Designing a minibinder for an actinomycete CBS domain protein

The target is a CBS domain-containing protein from Actinomycetes, and the sequence used may be one domain of it: MQHLSGKDVHDVVVRLPKTLSPDTSVDQARAALHDDHVHMLLITNDQGLLLGTLVRDDLAELPQGHAHALEHAVLENRTISPDTSASDALRLMQTRAERRRAVIDPDGHLLGLLCLKRRRDGFCSDADVLSRTTTNQLS

The starting design is a 65-residue minibinder with three helices: SDAEDAEVEALFRRLIERNGYPDSLFRNLVAIYREQKAAGLFRGMSAAEIVRAFDAMLSAANYDD

Predicted complex (target, then binder):
């Protein structure tokens, strides 16, 4: 279990999440979610406002060729404040069996992605990922 | 050094342009770079090596462990 005492979501967030444009099609969103490692898509506008999220179930049963994935995107129960305690966030996501939440400011701008590890015992931060990719550059 | 930082930041801008990433990403790239450089992560690395590590992180998308 990761030691989270005294930490908030902003201490454990991935600040460099991949995002998609509002013009993203349903077919493109499905292709992105075909990778089993991808759990949530984030749609933002040019100003960084989070317009919606998509998980696989949001796109189930839709016909191919639907114009915009954003029409099916969801914000409710998909976001979290950076000021939420990290311990509370861990319990919330464990209880709800969630792997991802979008971290937004009070105005709705995307600050990052909160990434629960596969074992659900802690969070993977941008520093953790960067440490791994830095090691790979040196090898 | 300020010259090393400027080189990394120039490479970050090219990375953003090449991939069509939002301009707001630049501030976060710089912040993380400076934070982790101060922690000693990039010791002995060239600017190109550092930026390739960031490129690899960005390409990983959604950070599944």
């Amino acid at each position: 279990m990761q030691h989270l005492s005294g930490k908030d979501v902003h201490d454990v967030v991935v600040r460099l999440p991949k995002t998609l444009s509002p013009d993203t099609s349903v077919d493109q969103a499905r292709a992105a979610l075909h990778d089993d490692h991808v759990h949530m898509l984030l749609i933002t506008n040019d100003q960084g406002l989070l317009l919606g999220t998509l998980v696989r179930d949001d796109l189930a049963e839709l016909p191919q060729g639907h114009a915009h994935a954003l029409e099916h995107a969801v914000l409710e129960n998909r976001t979290i404040s950076p000021d939420t305690s990290a311990s509370d966030a861990l319990r919330l996501m464990q209880t709800r069996a969630e792997r991802r939440r979008a971290v937004i400011d009070p105005d709705g701008h995307l600050l990052g992605l909160l990434c629960l590890k596969r074992r659900r015992d802690g969070f993977c931060s941008d520093a953790d990922v960067l440490s791994r990719t830095t090691t790979n550059q040196l090898s | 050094s300020d010259a090393e930082d400027a080189e990394v930041e120039a490479l970050f801008r090219r990375l953003i342009e090449r991939n069509g990433y939002p301009d707001s990403l630049f501030r976060n790239l710089v912040a993380i770079y400076r934070e982790q450089k101060a922690a000693g992560l990039f010791r002995g690395m060239s600017a190109a090596e550092i930026v390739r590590a960031f490129d690899a992180m960005l390409s990983a998308a959604n950070y599944d462990d």

Every structure and binding outcome described here comes from a structure prediction model, and none has been measured.

The binder faces the target with its second and third helices. Its L25, L29, I32, F54, M57 and L58 gather around L16 in a target loop, and its E35 forms a salt bridge with target R15. Binder Q36, L41, F42, M45, A53 and A56 lie along the target helix that runs from D126 to L138. The binder's tail reaches a further patch, where its Y63 meets hydrophobic side chains and its D64 pairs with target R99, R100 and R118. Each design mutates the current lead, meaning the best design so far, and is compared with it.

1. A53->Q changes a helix 3 alanine that sits against target T133 and T134 and hydrogen bonds to T133 through its backbone. Predicted binding is weaker. The glutamine gives up those contacts and bonds to target Q137, which binder R52 no longer reaches. The two helices probably approach too closely here to fit a longer side chain.

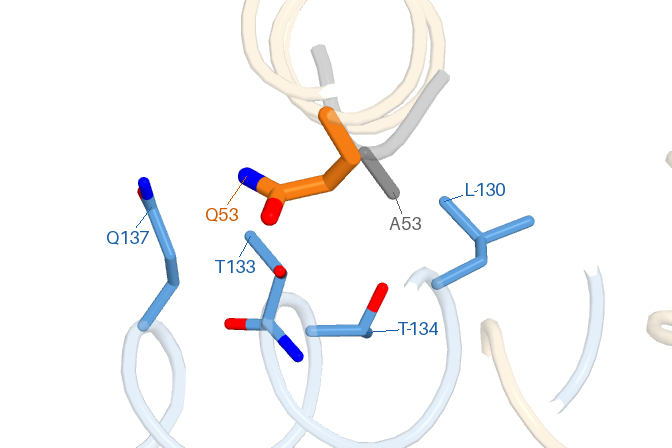
A53->Q near target L130, T133, T134 and Q137, with the old side chain in gray, the new one in orange and target residues in blue. Throughout, dashed lines are the polar contacts of just the one model drawn; the text counts only contacts that most of the models share.

2. Y63->S replaces the tail tyrosine, which touches target V14, C115 and V129 and hydrogen bonds with L16 and R100. The mutation is predicted to diminish binding. Serine keeps the backbone bond to target R100 and rests against H37, but loses the other contacts. A small hydroxyl side chain apparently cannot cover the hydrophobic surface that the ring reaches.

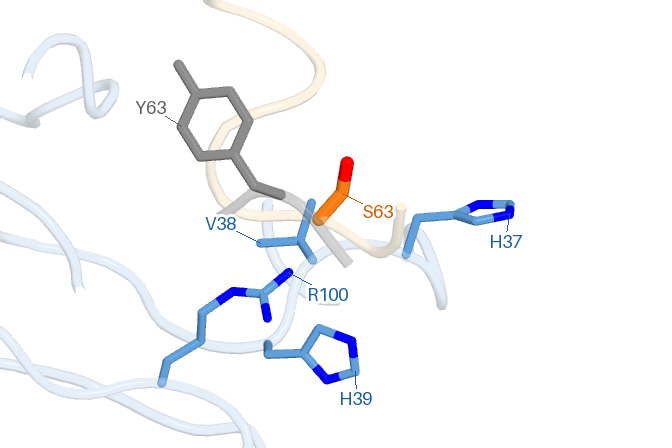
Y63->S with target H37, V38, H39 and R100, the old binder overlaid on the new pose.

3. I32->V and Y63->L come together. The helix 2 isoleucine contacts target R15, L16 and D126, while the tyrosine lies against V14, C115 and V129. This design has weaker predicted binding. Valine keeps the isoleucine's partners, but leucine retains only target V129, and binder D64 loses its bond to target H39. The contacts point toward position 63, although neither mutation is isolated.

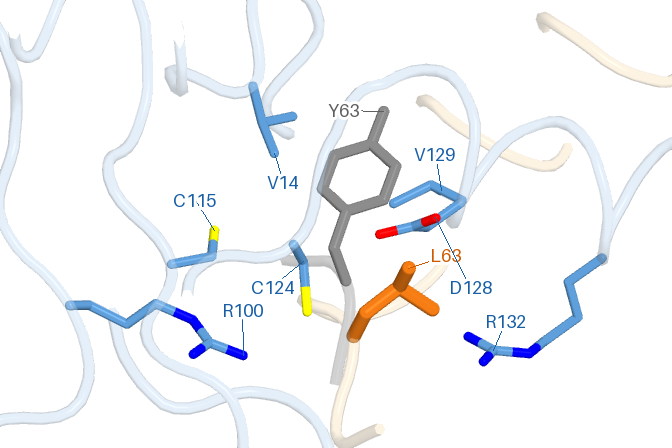
Y63->L among target V14, R100, C115, V129 and R132.

4. I32->N alters the same contact with target R15, L16 and D126, and D65->Y replaces the terminal aspartate, which touches target K117 and bonds to the backbone of R118. Predicted binding is much weaker. The model cannot place the binder reliably, so there are no new contacts to interpret. A polar group beside target L16 and a lost charge near basic residues are both plausible costs. The starting design remains the current lead.

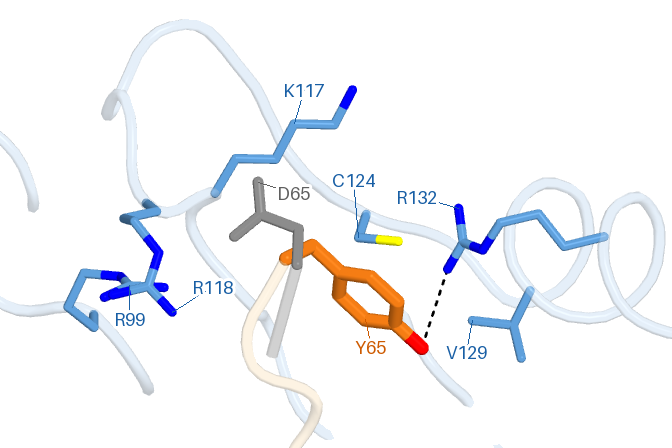
D65->Y with target R99, K117, R118, C124, V129 and R132.

5. Y21->Q changes a loop residue with no consistent target contact, and A56->E changes a helix 3 residue resting on target T133. The pair is predicted to boost binding. Binder Q21 lies against target K18 and bonds to the backbone of T19, while binder E56 keeps T133 and adds a hydrogen bond to target N136. Binder N19 also bonds to target K18, and binder A60 and A61 meet target H37. Polar contacts at the rim probably extend the interface, though the credit cannot be divided. Both mutations pass into the current lead.

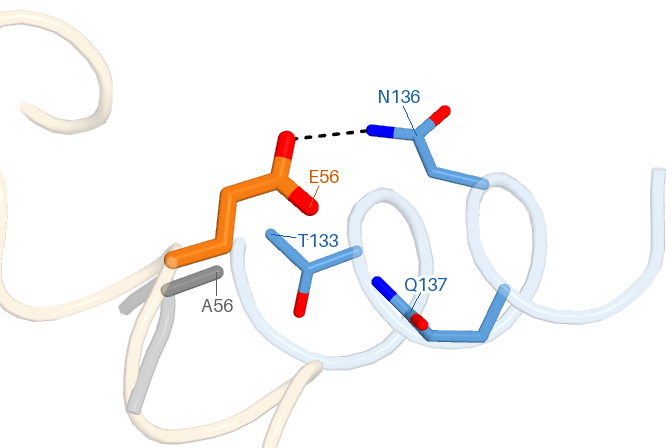
A56->E beside target T133, N136 and Q137.

6. A53->N replaces the alanine that touches target T133 and bonds to it through the backbone. Predicted binding becomes far weaker. Asparagine still touches T133 but loses the bond, and binder E56 parts from target N136. As with glutamine, extra bulk seems to disturb the close fit of the helices.

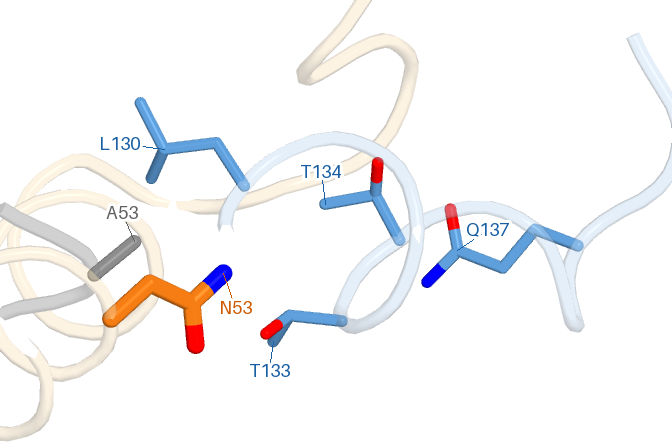
A53->N facing target L130, T133, T134 and Q137.

7. L25->Q changes a helix 2 leucine lying on target L16, and Y63->S removes the ring from target V14, C115 and V129. Together they are predicted to diminish binding. The glutamine stays on L16 and bonds to the backbone of target P17, while the serine lies by target H37 and V38 and keeps its R100 bond. The added hydrogen bond seems too little to offset the lost hydrophobic surface.

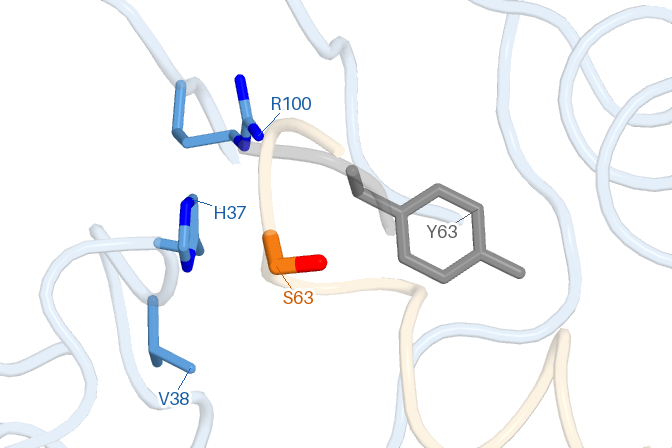
Y63->S with target H37, V38 and R100, the old binder overlaid on the new pose.

8. L29->M exchanges another helix 2 leucine that contacts target L16. Predicted binding is stronger. Methionine keeps that contact, while binder F54 gains target L16, binder L25 gains target P17, and binder E56 bonds to target Q137. Some contacts with target S131 and V129 lapse. The flexible, unbranched side chain may let the hydrophobic cluster settle more snugly. This design becomes the current lead, carrying Q21, M29 and E56.

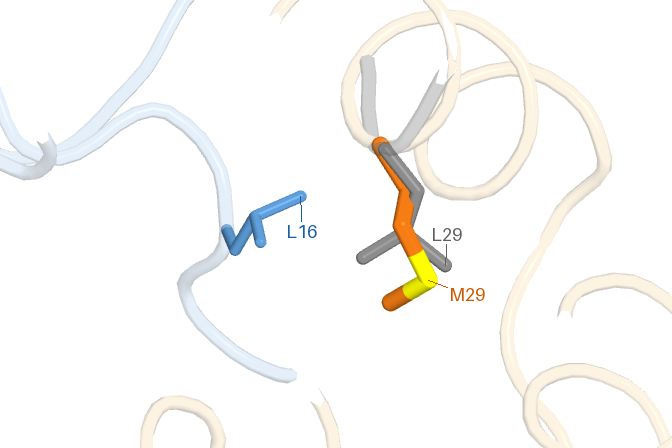
L29->M next to target L16.

9. Y63->S is made alone in the new lead, where the tyrosine touches target V14, L113 and C115 and bonds through its backbone to R100. The result is weaker predicted binding. Serine only grazes target H37, R100 and R132, and binder A60 and A61 leave H37. Binder N62 picks up bonds to target R100, but these apparently cannot replace the ring as an anchor for the tail.

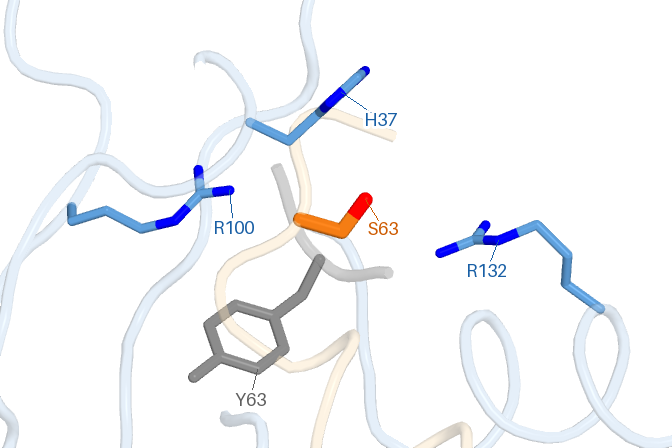
Y63->S with target H37, R100 and R132, the old binder overlaid on the new pose.

10. A53->Q is tried in the current lead, whose alanine nestles against target T133 and T134. It is predicted to diminish binding. The glutamine contacts target L130 instead, while binder M45 loses target T134 and binder R52 loses its bond to target Q137. Each enlargement of position 53 costs neighboring contacts, which suggests a shortage of room.

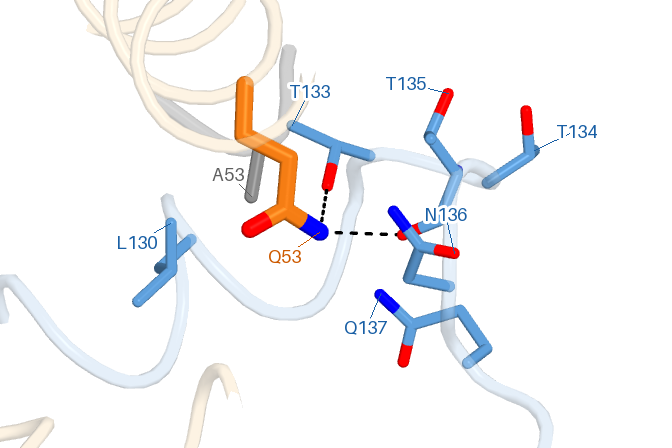
A53->Q alongside target L130 and T133 through Q137.

11. L25->Q and Y63->S are paired in this lead, where the leucine touches target L16 and P17 and the tyrosine touches target V14, L113 and C115. Predicted binding is weaker. Glutamine keeps L16 and bonds to the P17 backbone, but serine finds no lasting partner, and binder A60 and A61 leave target H37. A loosened tail is probably part of the cost.

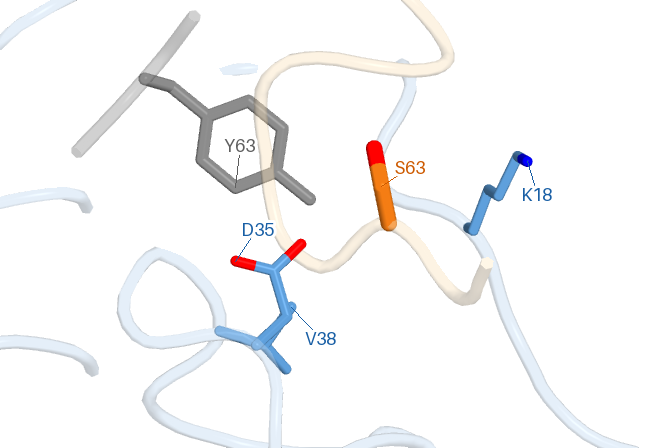
Y63->S with target K18, D35 and V38, the old binder overlaid on the new pose.

12. L25->Q, at the contact with target L16 and P17, is joined by M45->K, in a loop where methionine lies against target T134 and Q137. The combination is predicted to diminish binding sharply. The new side chains bond to the target backbone at P17 and T134 respectively, yet hydrogen bonds from binder N19, R52 and E56 disappear. Making both hydrophobic positions polar may cost more in shedding water than the new bonds repay.

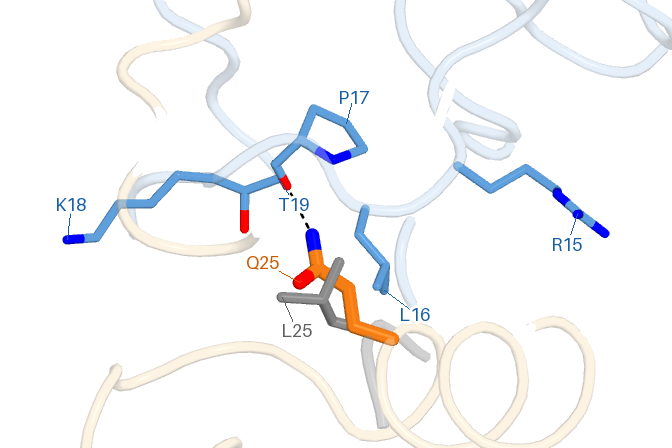
L25->Q beside target R15, L16, P17, K18 and T19.

13. Q21->L replaces the glutamine that touches target K18 and bonds to T19, and I32->H replaces the isoleucine on target R15, L16 and D126. Predicted binding is far weaker. No trustworthy arrangement of the complex emerges, so contacts cannot explain the result. Leucine has no side-chain group for hydrogen bonding, and a polar ring may fit poorly beside L16, so either mutation could contribute.

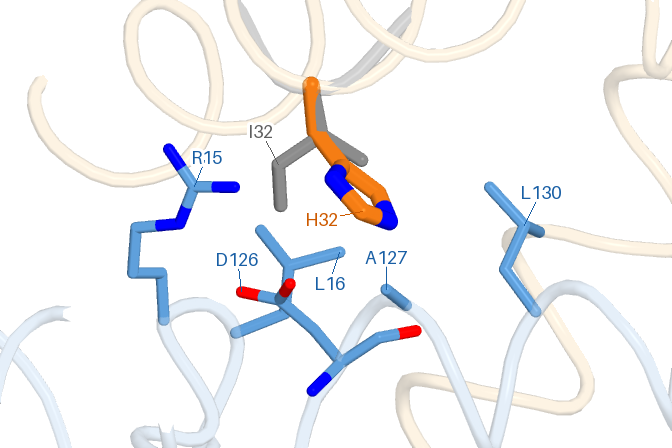
I32->H with target R15, L16, D126, A127 and L130, the variant overlaid on the earlier design's pose.

14. I32->K and Y63->V change the binder's contacts with target R15, L16 and D126 and with target V14, L113 and C115. They are predicted to diminish binding greatly, and the binder's placement is again uncertain. Lysine would bring a positive charge near R15, and valine is probably too short to stand in for tyrosine, but the effects cannot be separated.

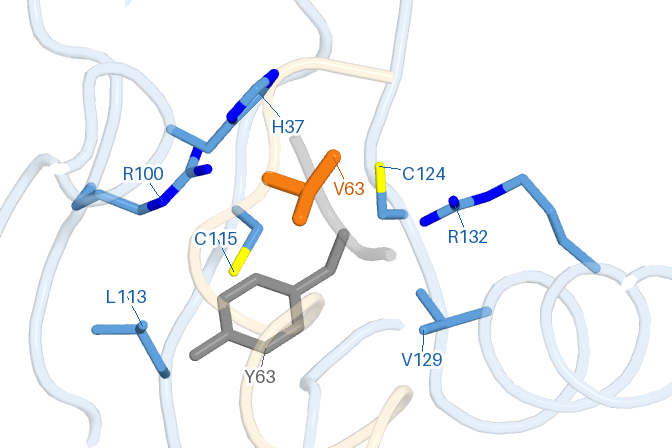
Y63->V among target H37, R100, L113, C115 and V129.

15. L25->Q changes the leucine on target L16 and P17, and A60->L enlarges a tail alanine that touches target H37. Predicted binding comes out weaker. Glutamine makes its bond to the P17 backbone, while the new leucine holds no regular contact and binder A61 also loses H37. The larger side chain appears to add no useful surface, though its own effect is unresolved.

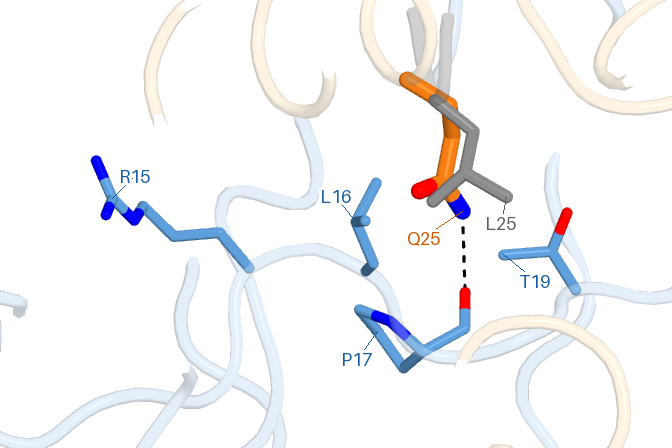
L25->Q near target R15, L16, P17 and T19.

16. F42->D replaces a loop phenylalanine lying on target L130 and T134. D65->N neutralizes the side chain that forms a salt bridge with target R132, on a residue whose backbone bonds to R118. This design has much weaker predicted binding. The binder shifts, with its D42 scarcely reaching L130 and its N65 moving to target C124, and binder L41 and M45 both leave T134. A charge beside a hydrophobic patch and the lost salt bridge may each matter.

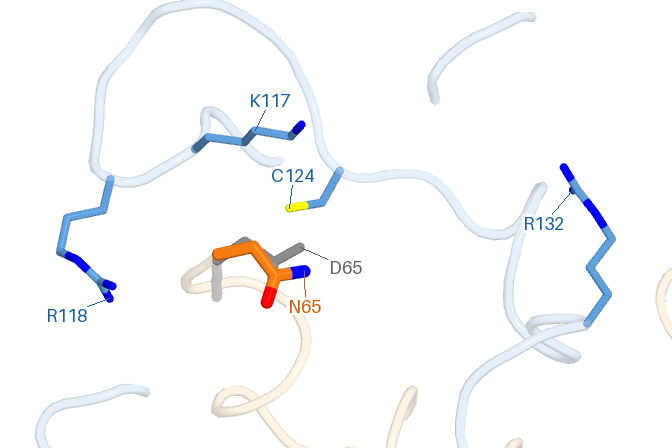
D65->N with target K117, R118, C124 and R132.

17. D2->S changes a helix 1 aspartate that has no persistent contact with the target. Predicted binding is essentially unchanged. Serine finds no partner either, as expected for a position away from the interface, and the current lead keeps D2.

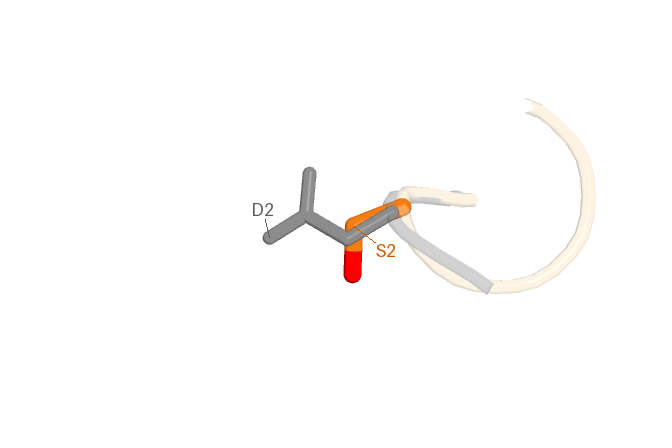
D2->S, with no target residue near enough to draw.

18. L25->Q alone replaces the leucine on target L16 and P17. It is predicted to diminish binding. Glutamine retains L16 and bonds to the P17 backbone, but binder N19 loses its bond to target K18 and binder D64 its bond to target H37. Leucine probably suits this hydrophobic cluster better. The loss is smaller than in design 12, suggesting that M45->K adds a cost there.

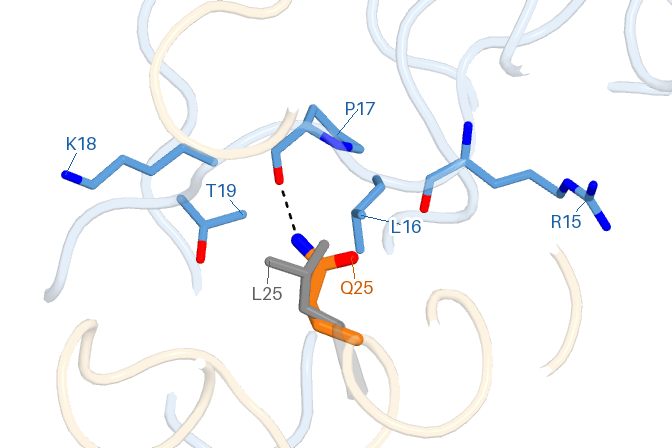
L25->Q against the target loop from R15 to T19.

The best design overall is design 8, which carries Y21->Q, L29->M and A56->E. Its predicted binding is much stronger than that of the starting design, and its interface is modelled with confidence. Its sequence is: SDAEDAEVEALFRRLIERNGQPDSLFRNMVAIYREQKAAGLFRGMSAAEIVRAFDEMLSAANYDD

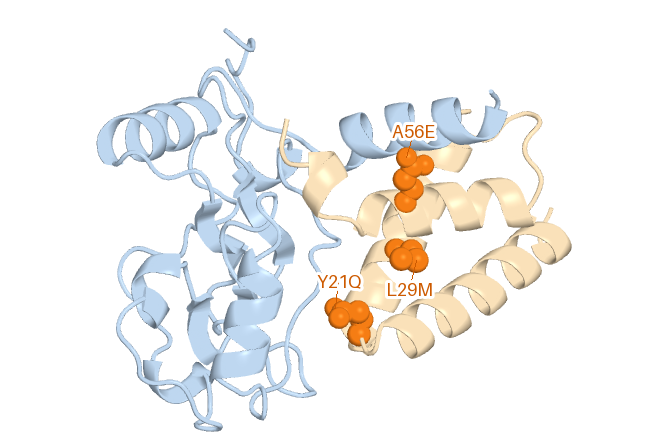
The whole final complex, with the target in pale blue, the binder in pale orange and side chains that differ from the start as orange spheres.

The predictions favor a binder that surrounds target L16 with hydrophobic side chains: leucine at 25, methionine at 29 and isoleucine at 32, supported by F54 and M57. Every design with a polar or charged residue at 32 fares much worse, although each carries a second mutation. Along the target helix, the favored binder keeps F42 and M45 hydrophobic and has a small alanine at 53, facing target T133 and T134.

In the tail, the predictions favor tyrosine at binder position 63, against target V14, L113 and C115, followed by aspartates that meet the target's arginines. At the rim, they favor binder Q21 and E56, introduced as a pair, which hydrogen bond to target T19, N136 and Q137. They argue against enlarging position 53, shrinking position 63, or trading a hydrophobic contact for a polar one, even when the trade brings a new hydrogen bond.